The target is a bacterial carboxypeptidase regulatory-like domain-containing protein, possibly a single domain of it. Its site consists of β-strands and neighboring loops, where hydrophobic side chains lie among charged ones. All structures and outcomes here are computed predictions, not measurements.

Target sequence: MNKLLFAVVFASFLASACSSGGPVNYPVAGEVILDGKPVGNKDDAVIRFETTDNKGNTSESFVVEGKYLVKLTEGNYKVSLTWSKKTGKILKTKIAGPGQESEEIIQMIPVKYGAQSTLKRDISAKNLRHDFDLKSK

Starting nanobody sequence: QVQLVESGGGLVQAGGSLRLSCVVSGSISSYSTMGWYRQAPGKQRELVAAITSLGGTKYVDSVKGRFTISKDNAKKTVYLQMNSLKPEDTADYFCNLKFYDGRRYRVWGQGTQVTVSS

The two are predicted to dock like this:
Amino acid sequence: MNKLLFAVVFASFLASACSSGGPVNYPVAGEVILDGKPVGNKDDAVIRFETTDNKGNTSESFVVEGKYLVKLTEGNYKVSLTWSKKTGKILKTKIAGPGQESEEIIQMIPVKYGAQSTLKRDISAKNLRHDFDLKSK
Amino acid sequence: QVQLVESGGGLVQAGGSLRLSCVVSGSISSYSTMGWYRQAPGKQRELVAAITSLGGTKYVDSVKGRFTISKDNAKKTVYLQMNSLKPEDTADYFCNLKFYDGRRYRVWGQGTQVTVSS
Repeated sequence: MNKLLFAVVFASFLASACSSGGPVNYPVAGEVILDGKPVGNKDDAVIRFETTDNKGNTSESFVVEGKYLVKLTEGNYKVSLTWSKKTGKILKTKIAGPGQESEEIIQMIPVKYGAQSTLKRDISAKNLRHDFDLKSK
Repeated sequence: QVQLVESGGGLVQAGGSLRLSCVVSGSISSYSTMGWYRQAPGKQRELVAAITSLGGTKYVDSVKGRFTISKDNAKKTVYLQMNSLKPEDTADYFCNLKFYDGRRYRVWGQGTQVTVSS
């Protein structure tokens, strides 16, 4: 039995096992303020990070009392927000089925930070804190 | 129109498990979020867990580590796996959906009762 042949096979198994791995997800966190007020209560606000350079991922987090935490790979991102608020209108049968309730809600986030967002952020292991101080005007 | 049908509630002893399901009929927007709320007698409806369209989750502190929200987009179903149940978890559990059809709405199901005996 050739010792060199055995060592090559063993090294090949170790090399293959050591070569496996994917991109690292980092905990990205920060605060979101609109007109001086913290965004979100419970489940009414979402922040979305959408990759723009194919290096990142696309991920979402709830924003609660102005705070969010989302796991992202390094890369360039477009950021968008939603924040829903009830108008007080209750619609028992218009949208929902019989015996179910619906509540009208409106978007509190200006369109320039939501559907037509221009917010951008670069994410790397060195800059995991990203705050957003937003103005409706 | 959109309907939410909850199922999976029932009577269970403390320490037990239940899985709630909420099936959505109708269209769901790409920005919709879903969640579970609960209401015990004499109390206000409170958030239990929520999930974003892309799978981001939130839990109230009293259920963290015990409850898991998940969804199956193909079946239009959201689940609540409830483990290590306590008598304090006894409540009527409601599925919730936010969706868009030209305006934005939050829609509630009719609920499913969970009773945890000590």

Numbering is sequential along each chain, not by an antibody scheme, and residues are the binder's unless marked as the target's. Of the three binding loops, CDR1 and CDR2 meet target Phe62, while CDR3 pairs with a target strand. Each variant is built on the template, the best design so far.

Arg104Leu, in CDR3, presumably leaves binding on par with the template, which stands. Leucine keeps the backbone hydrogen bond to target Ile105 and lies against target Ile105, Ile106 and Gln107, so the positive charge seems dispensable.

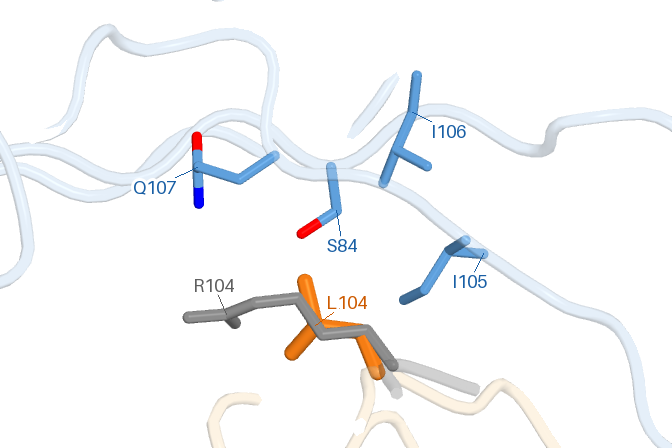
Arg104Leu, with the old side chain gray, the new one orange, and target Ile105, Ile106 and Gln107 blue. Dashes in these pictures mark polar contacts in a single prediction; only those that persist from model to model count as bonds in the text.

The CDR3 variant Lys98Gln is set against the template, and its predicted binding is indistinguishable. Glutamine gives up the salt bridge to target Asp43 and only grazes the surface, suggesting that this ion pair is not essential. Lysine stays.

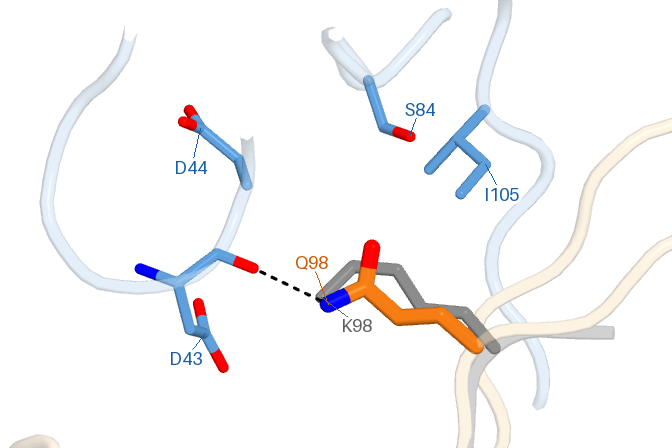
Lys98Gln near target Asp43, Asp44 and Ile105.

Modeling suggests that, upon Ile51Leu, Thr52Val and Gly56Val in CDR2, the binder loses much affinity. No reliable complex emerges. Valine lacks the hydroxyl through which Thr52 bonds to target Glu60, one possible cause among three mutations.

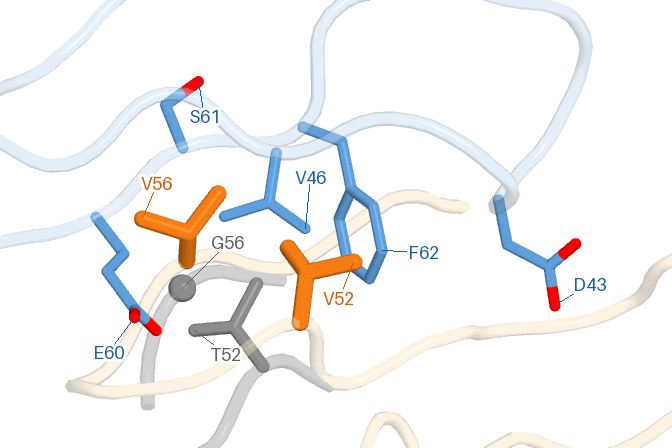
Thr52Val and Gly56Val overlaid on the template's pose, near target Glu60 and Phe62.

Tyr31His in CDR1, with Leu54Phe and Thr57Asn in CDR2, presumably leaves binding unchanged. His31 hydrogen-bonds to target Arg48, which tyrosine only brushes, and Phe54 also reaches it. Ser53, however, loses a hydrogen bond to target Glu60. The template stands.

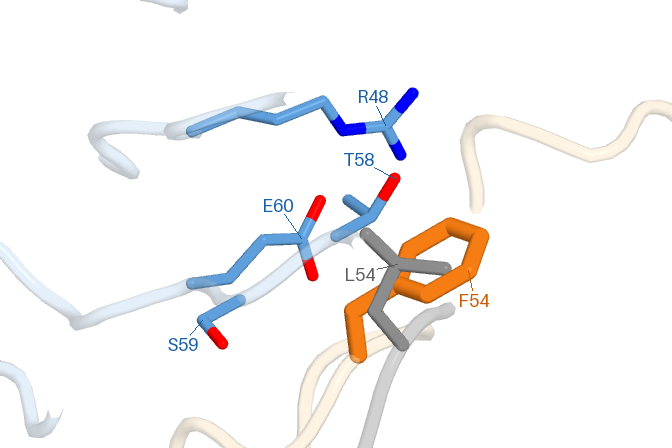
Leu54Phe beside target Arg48, Thr58, Ser59 and Glu60.

The Tyr31Thr, Thr52Ile and Arg103Met variant is compared with the template, and its predicted binding is far inferior. Ile52 still touches target Glu60 but cannot hydrogen-bond to it, and Met103 forfeits a CDR3 salt bridge to target Glu104. Either polar loss could contribute.

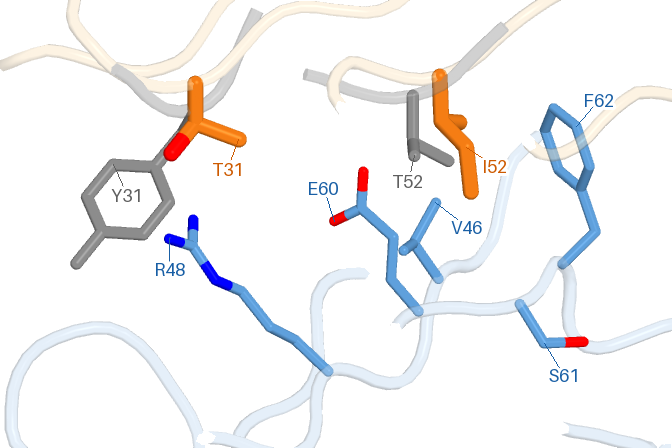
Thr52Ile and Tyr31Thr near target Arg48, Glu60 and Phe62.

Upon Tyr31Lys, Leu54Gly, Phe99Gln and Arg106Ser, modeled affinity falls sharply, and the binder's placement becomes uncertain. Glycine removes the side chain covering target Thr58 to Glu60 and may loosen CDR2, though its effect is not isolated.

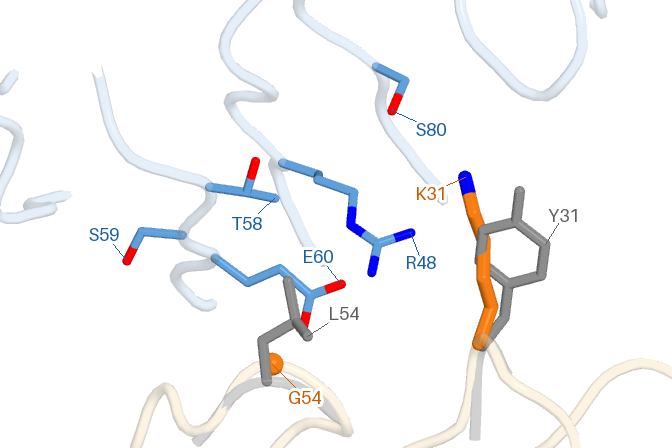
Leu54Gly and Tyr31Lys overlaid on the template's pose, near target Arg48 and Glu60.

Arg106Ser alone presumably makes binding superior, and this variant becomes the template. Serine keeps the backbone hydrogen bond to target Glu103 but loses the salt bridge. It also removes a positive charge near target Lys86, although Lys98 now approaches that residue, so relief of repulsion is a tentative explanation.

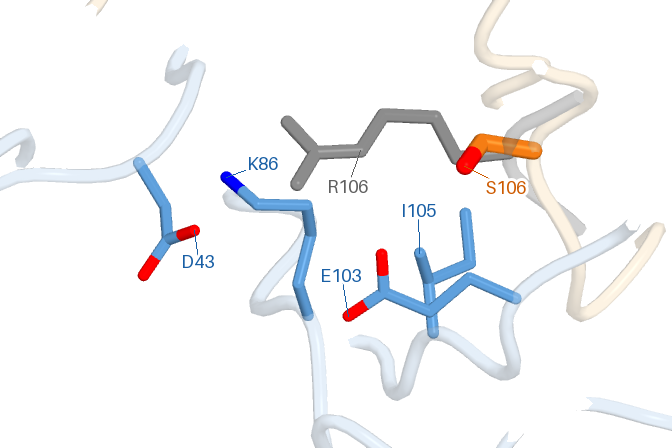
Arg106Ser near target Lys86 and Glu103.

The Tyr31Asp, Ile51Tyr, Thr52Val and Ser106Tyr variant proves far inferior to the template in predicted binding. Without a dependable structure the cause is unclear, but position 52 again loses the hydroxyl that serves target Glu60, and two bulky rings need room.

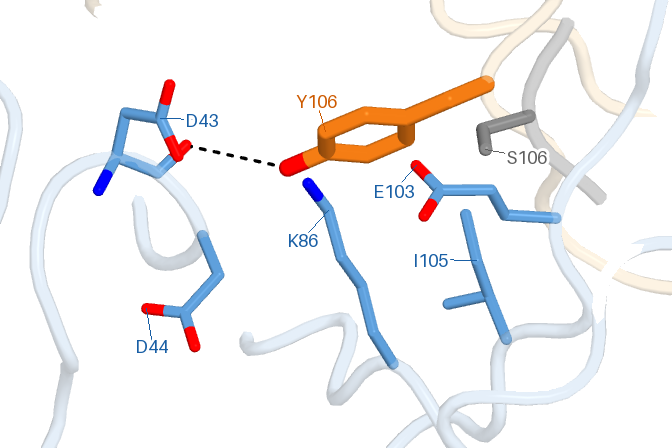
Ser106Tyr near target Lys86, Glu103 and Ile105.

Modeling suggests that, upon Thr33Ala, Arg104Glu and Ser106Arg, much affinity is lost. Target Asp44 loses both its hydrogen bond from Thr33 and its salt bridge from Lys98, and the earlier serine mutation is undone. A new bond from Glu104 to target Ser84 apparently cannot compensate.

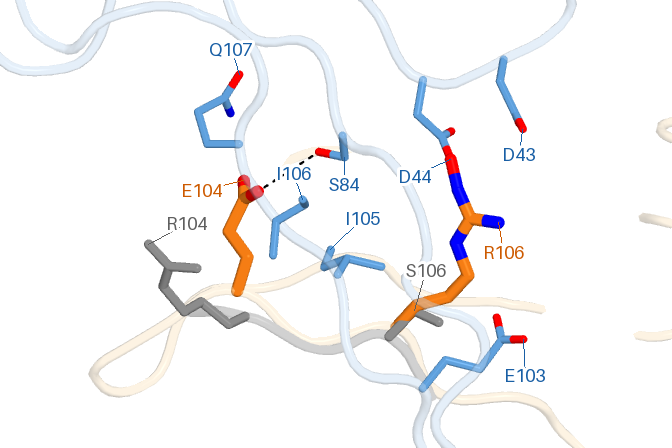
Ser106Arg and Arg104Glu near target Ser84, Glu103 and Ile105.

Ile51Trp, Lys58Val, Lys98Leu and Arg104Trp presumably make binding far inferior, and no convincing pose results. In the template, both lysines form salt bridges with target Asp44, so hydrophobic replacements may leave that carboxylate without a partner.

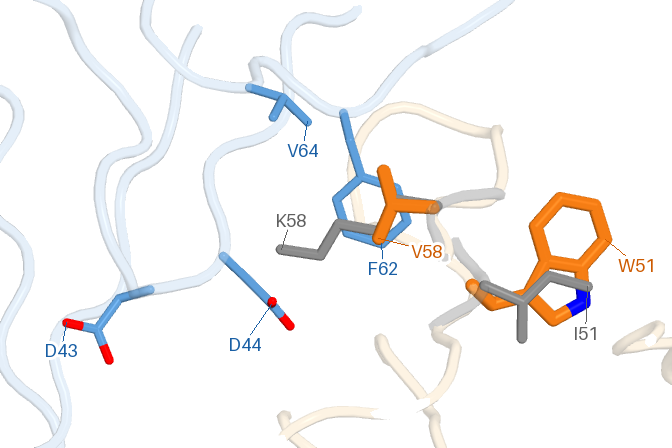
Lys58Val and Ile51Trp overlaid on the template's pose, near target Asp44, Phe62 and Val64.

The Thr52Asn, Gly56Glu and Tyr105Trp variant is set against the template, and its computed binding is much poorer, with no settled pose. Glu56 would bring a negative charge near target Glu60, while asparagine may not reproduce threonine's hydrogen bond there. Tryptophan also enlarges the ring facing target Ile95.

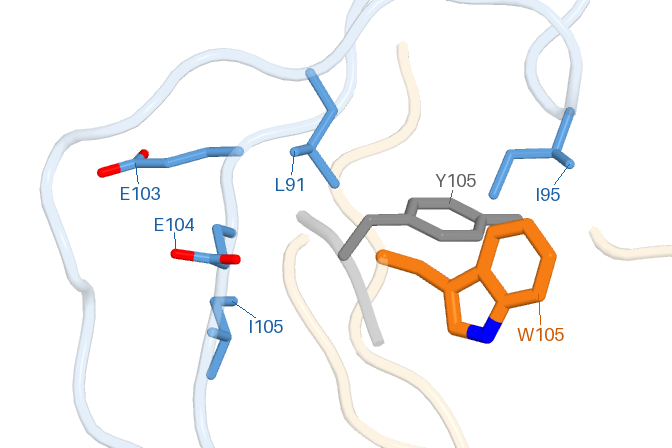
Tyr105Trp near target Leu91, Ile95 and Glu104.

Upon Ala50Ser in CDR2, the binder retains its modeled affinity, and the template is unchanged. Both small side chains rest against target Phe62, and the added hydroxyl finds no hydrogen-bond partner on the target.

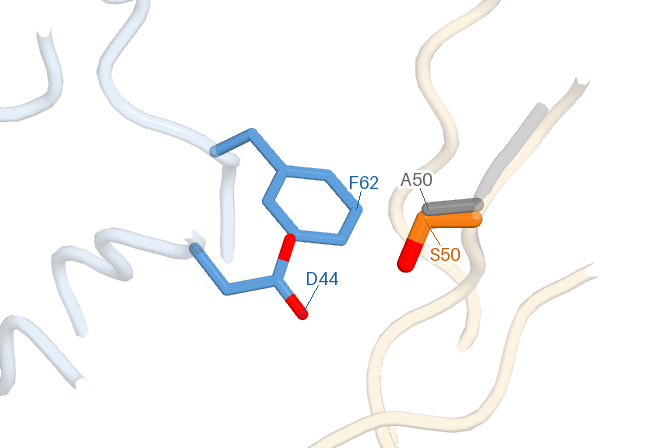
Ala50Ser beside target Asp44 and Phe62.

Gly56Tyr, Thr57Ile, Arg104Asn and Val107His presumably make binding inferior. Tyr56 settles against target Ser61 and Phe62, and His107 bonds to target Gln100 and Ser102. Yet hydrogen bonds from Val2 to target Gly97 and from Thr33 to target Asp44 disappear, so local gains may disturb the wider fit.

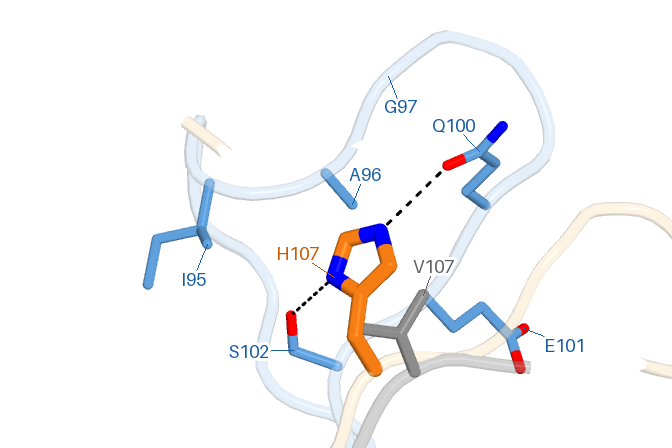
Val107His near target Ala96, Gln100 and Ser102.

The Thr52Ser, Leu54Phe and Lys58Ile variant shows superior predicted binding and becomes the template. Serine preserves the hydroxyl bond to target Glu60, and Phe54 adds backbone pairing with that residue. Ile58 exchanges a salt bridge to target Asp44 for packing against target Lys42 and Asp43, while staying on target Phe62. The credit belongs to the set.

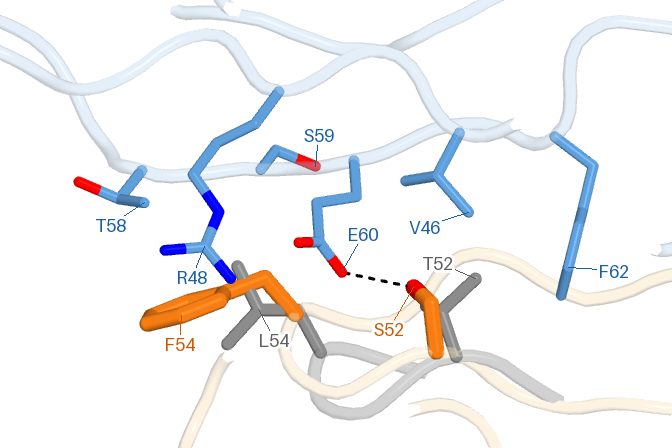
Leu54Phe and Thr52Ser near target Arg48, Glu60 and Phe62.

Modeling suggests that, upon Tyr105Trp alone, the binder loses affinity. The larger ring reaches beyond target Ile95 to target Leu91, Glu103 and Glu104, but Phe54 loses its backbone pairing with target Glu60. Extra bulk in CDR3 may shift CDR2.

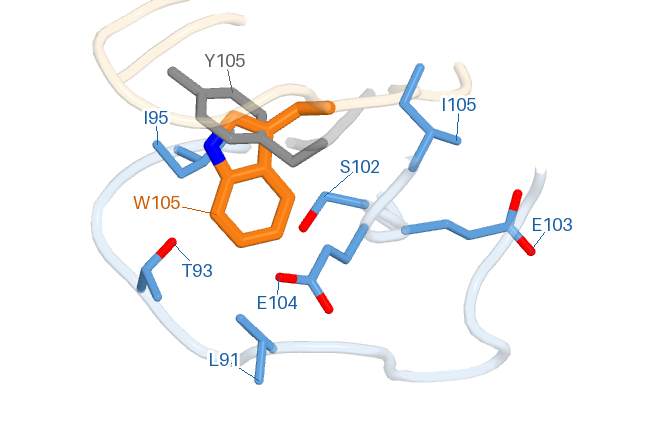
Tyr105Trp among target Leu91, Ile95, Glu103 and Glu104.

Tyr31Arg, Phe99Gln, Tyr100Leu and Arg104Leu presumably make binding superior, and all four are carried forward. Arg31 hydrogen-bonds to target Ser80 and touches target Thr82, despite the like charge of target Arg48 nearby. Leu100 keeps tyrosine's contact with target Thr82, and Gln99 hardly engages. Leu104 trades a backbone bond for packing along target Ile105 to Gln107. Since it is neutral alone on the starting design, the gain may depend on the other mutations.

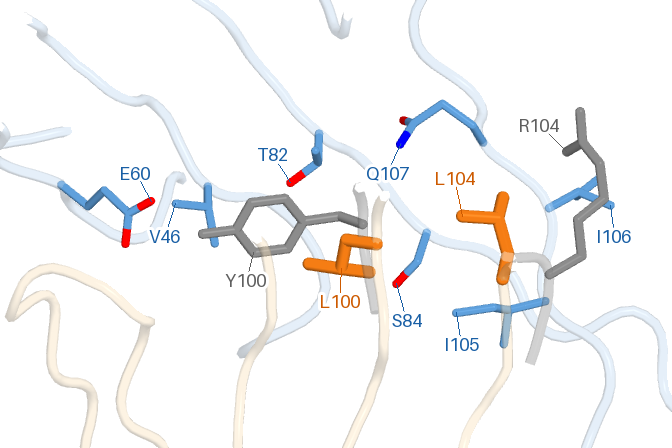
Arg104Leu and Tyr100Leu near target Thr82, Ile105, Ile106 and Gln107.

The Gly56Phe, Asp101Ser, Tyr105Lys and Ser106Tyr variant is far inferior to the template in predicted binding and cannot be placed reliably. Phenylalanine may crowd the space glycine leaves beside target Glu60 to Phe62, and lysine puts a charge where an aromatic ring meets target Ile95.

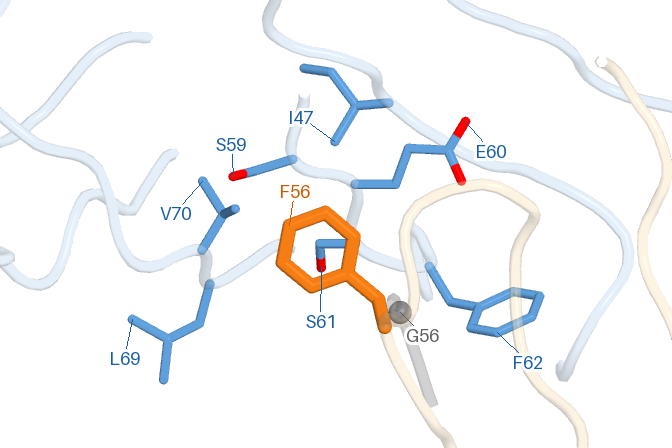
Gly56Phe overlaid on the template's pose, near target Glu60, Ser61 and Phe62.

Upon Ser106Arg, the binder retains its modeled affinity, and the template keeps serine. Arginine preserves the backbone bond to target Glu103 and again approaches target Lys86. Serine's earlier advantage therefore seems to depend on the surrounding sequence.

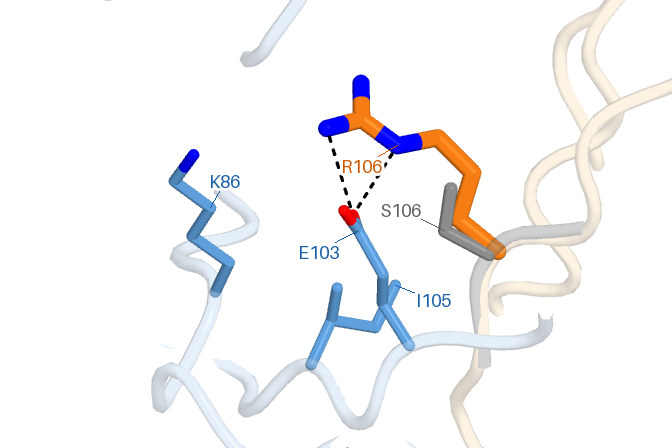
Ser106Arg near target Lys86, Glu103 and Ile105.

The best design combines Tyr31Arg, Thr52Ser, Leu54Phe, Lys58Ile, Phe99Gln, Tyr100Leu, Arg104Leu and Arg106Ser. It is predicted to bind far better than the starting nanobody, with a confidently modeled interface.

Final sequence: QVQLVESGGGLVQAGGSLRLSCVVSGSISSRSTMGWYRQAPGKQRELVAAISSFGGTIYVDSVKGRFTISKDNAKKTVYLQMNSLKPEDTADYFCNLKQLDGRLYSVWGQGTQVTVSS

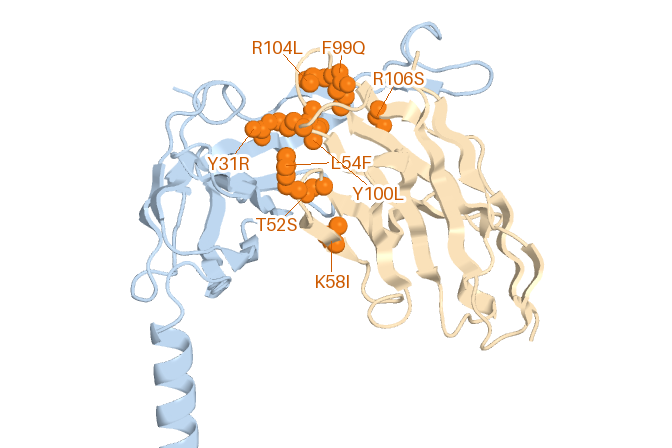
The final complex, with the target pale blue, the binder pale orange and the mutated side chains as orange spheres.

The predictions favor a binder that holds two stretches of target strand. At target Glu60 and Phe62, they favor a small hydroxyl-bearing residue at 52, a small residue at 50 and a substantial hydrophobe at 54, with Ser52, Phe54 and Ile58 the preferred combination. Along target Glu101 to Gln107, positions 106 and 108 supply backbone hydrogen bonds and leucine suits 104, while Tyr105 covers nearby target Ile95. Arg31 and Leu100 fit around target Thr82 as part of a set.

The predictions disfavor tryptophan at 105. They also disfavor combinations that remove the hydroxyl at 52, replace Gly56 or Ile51, or put tyrosine at 106, although none of these changes is tested alone. Individual salt bridges appear negotiable, and added contacts seem to help only when the fit of both loops is preserved.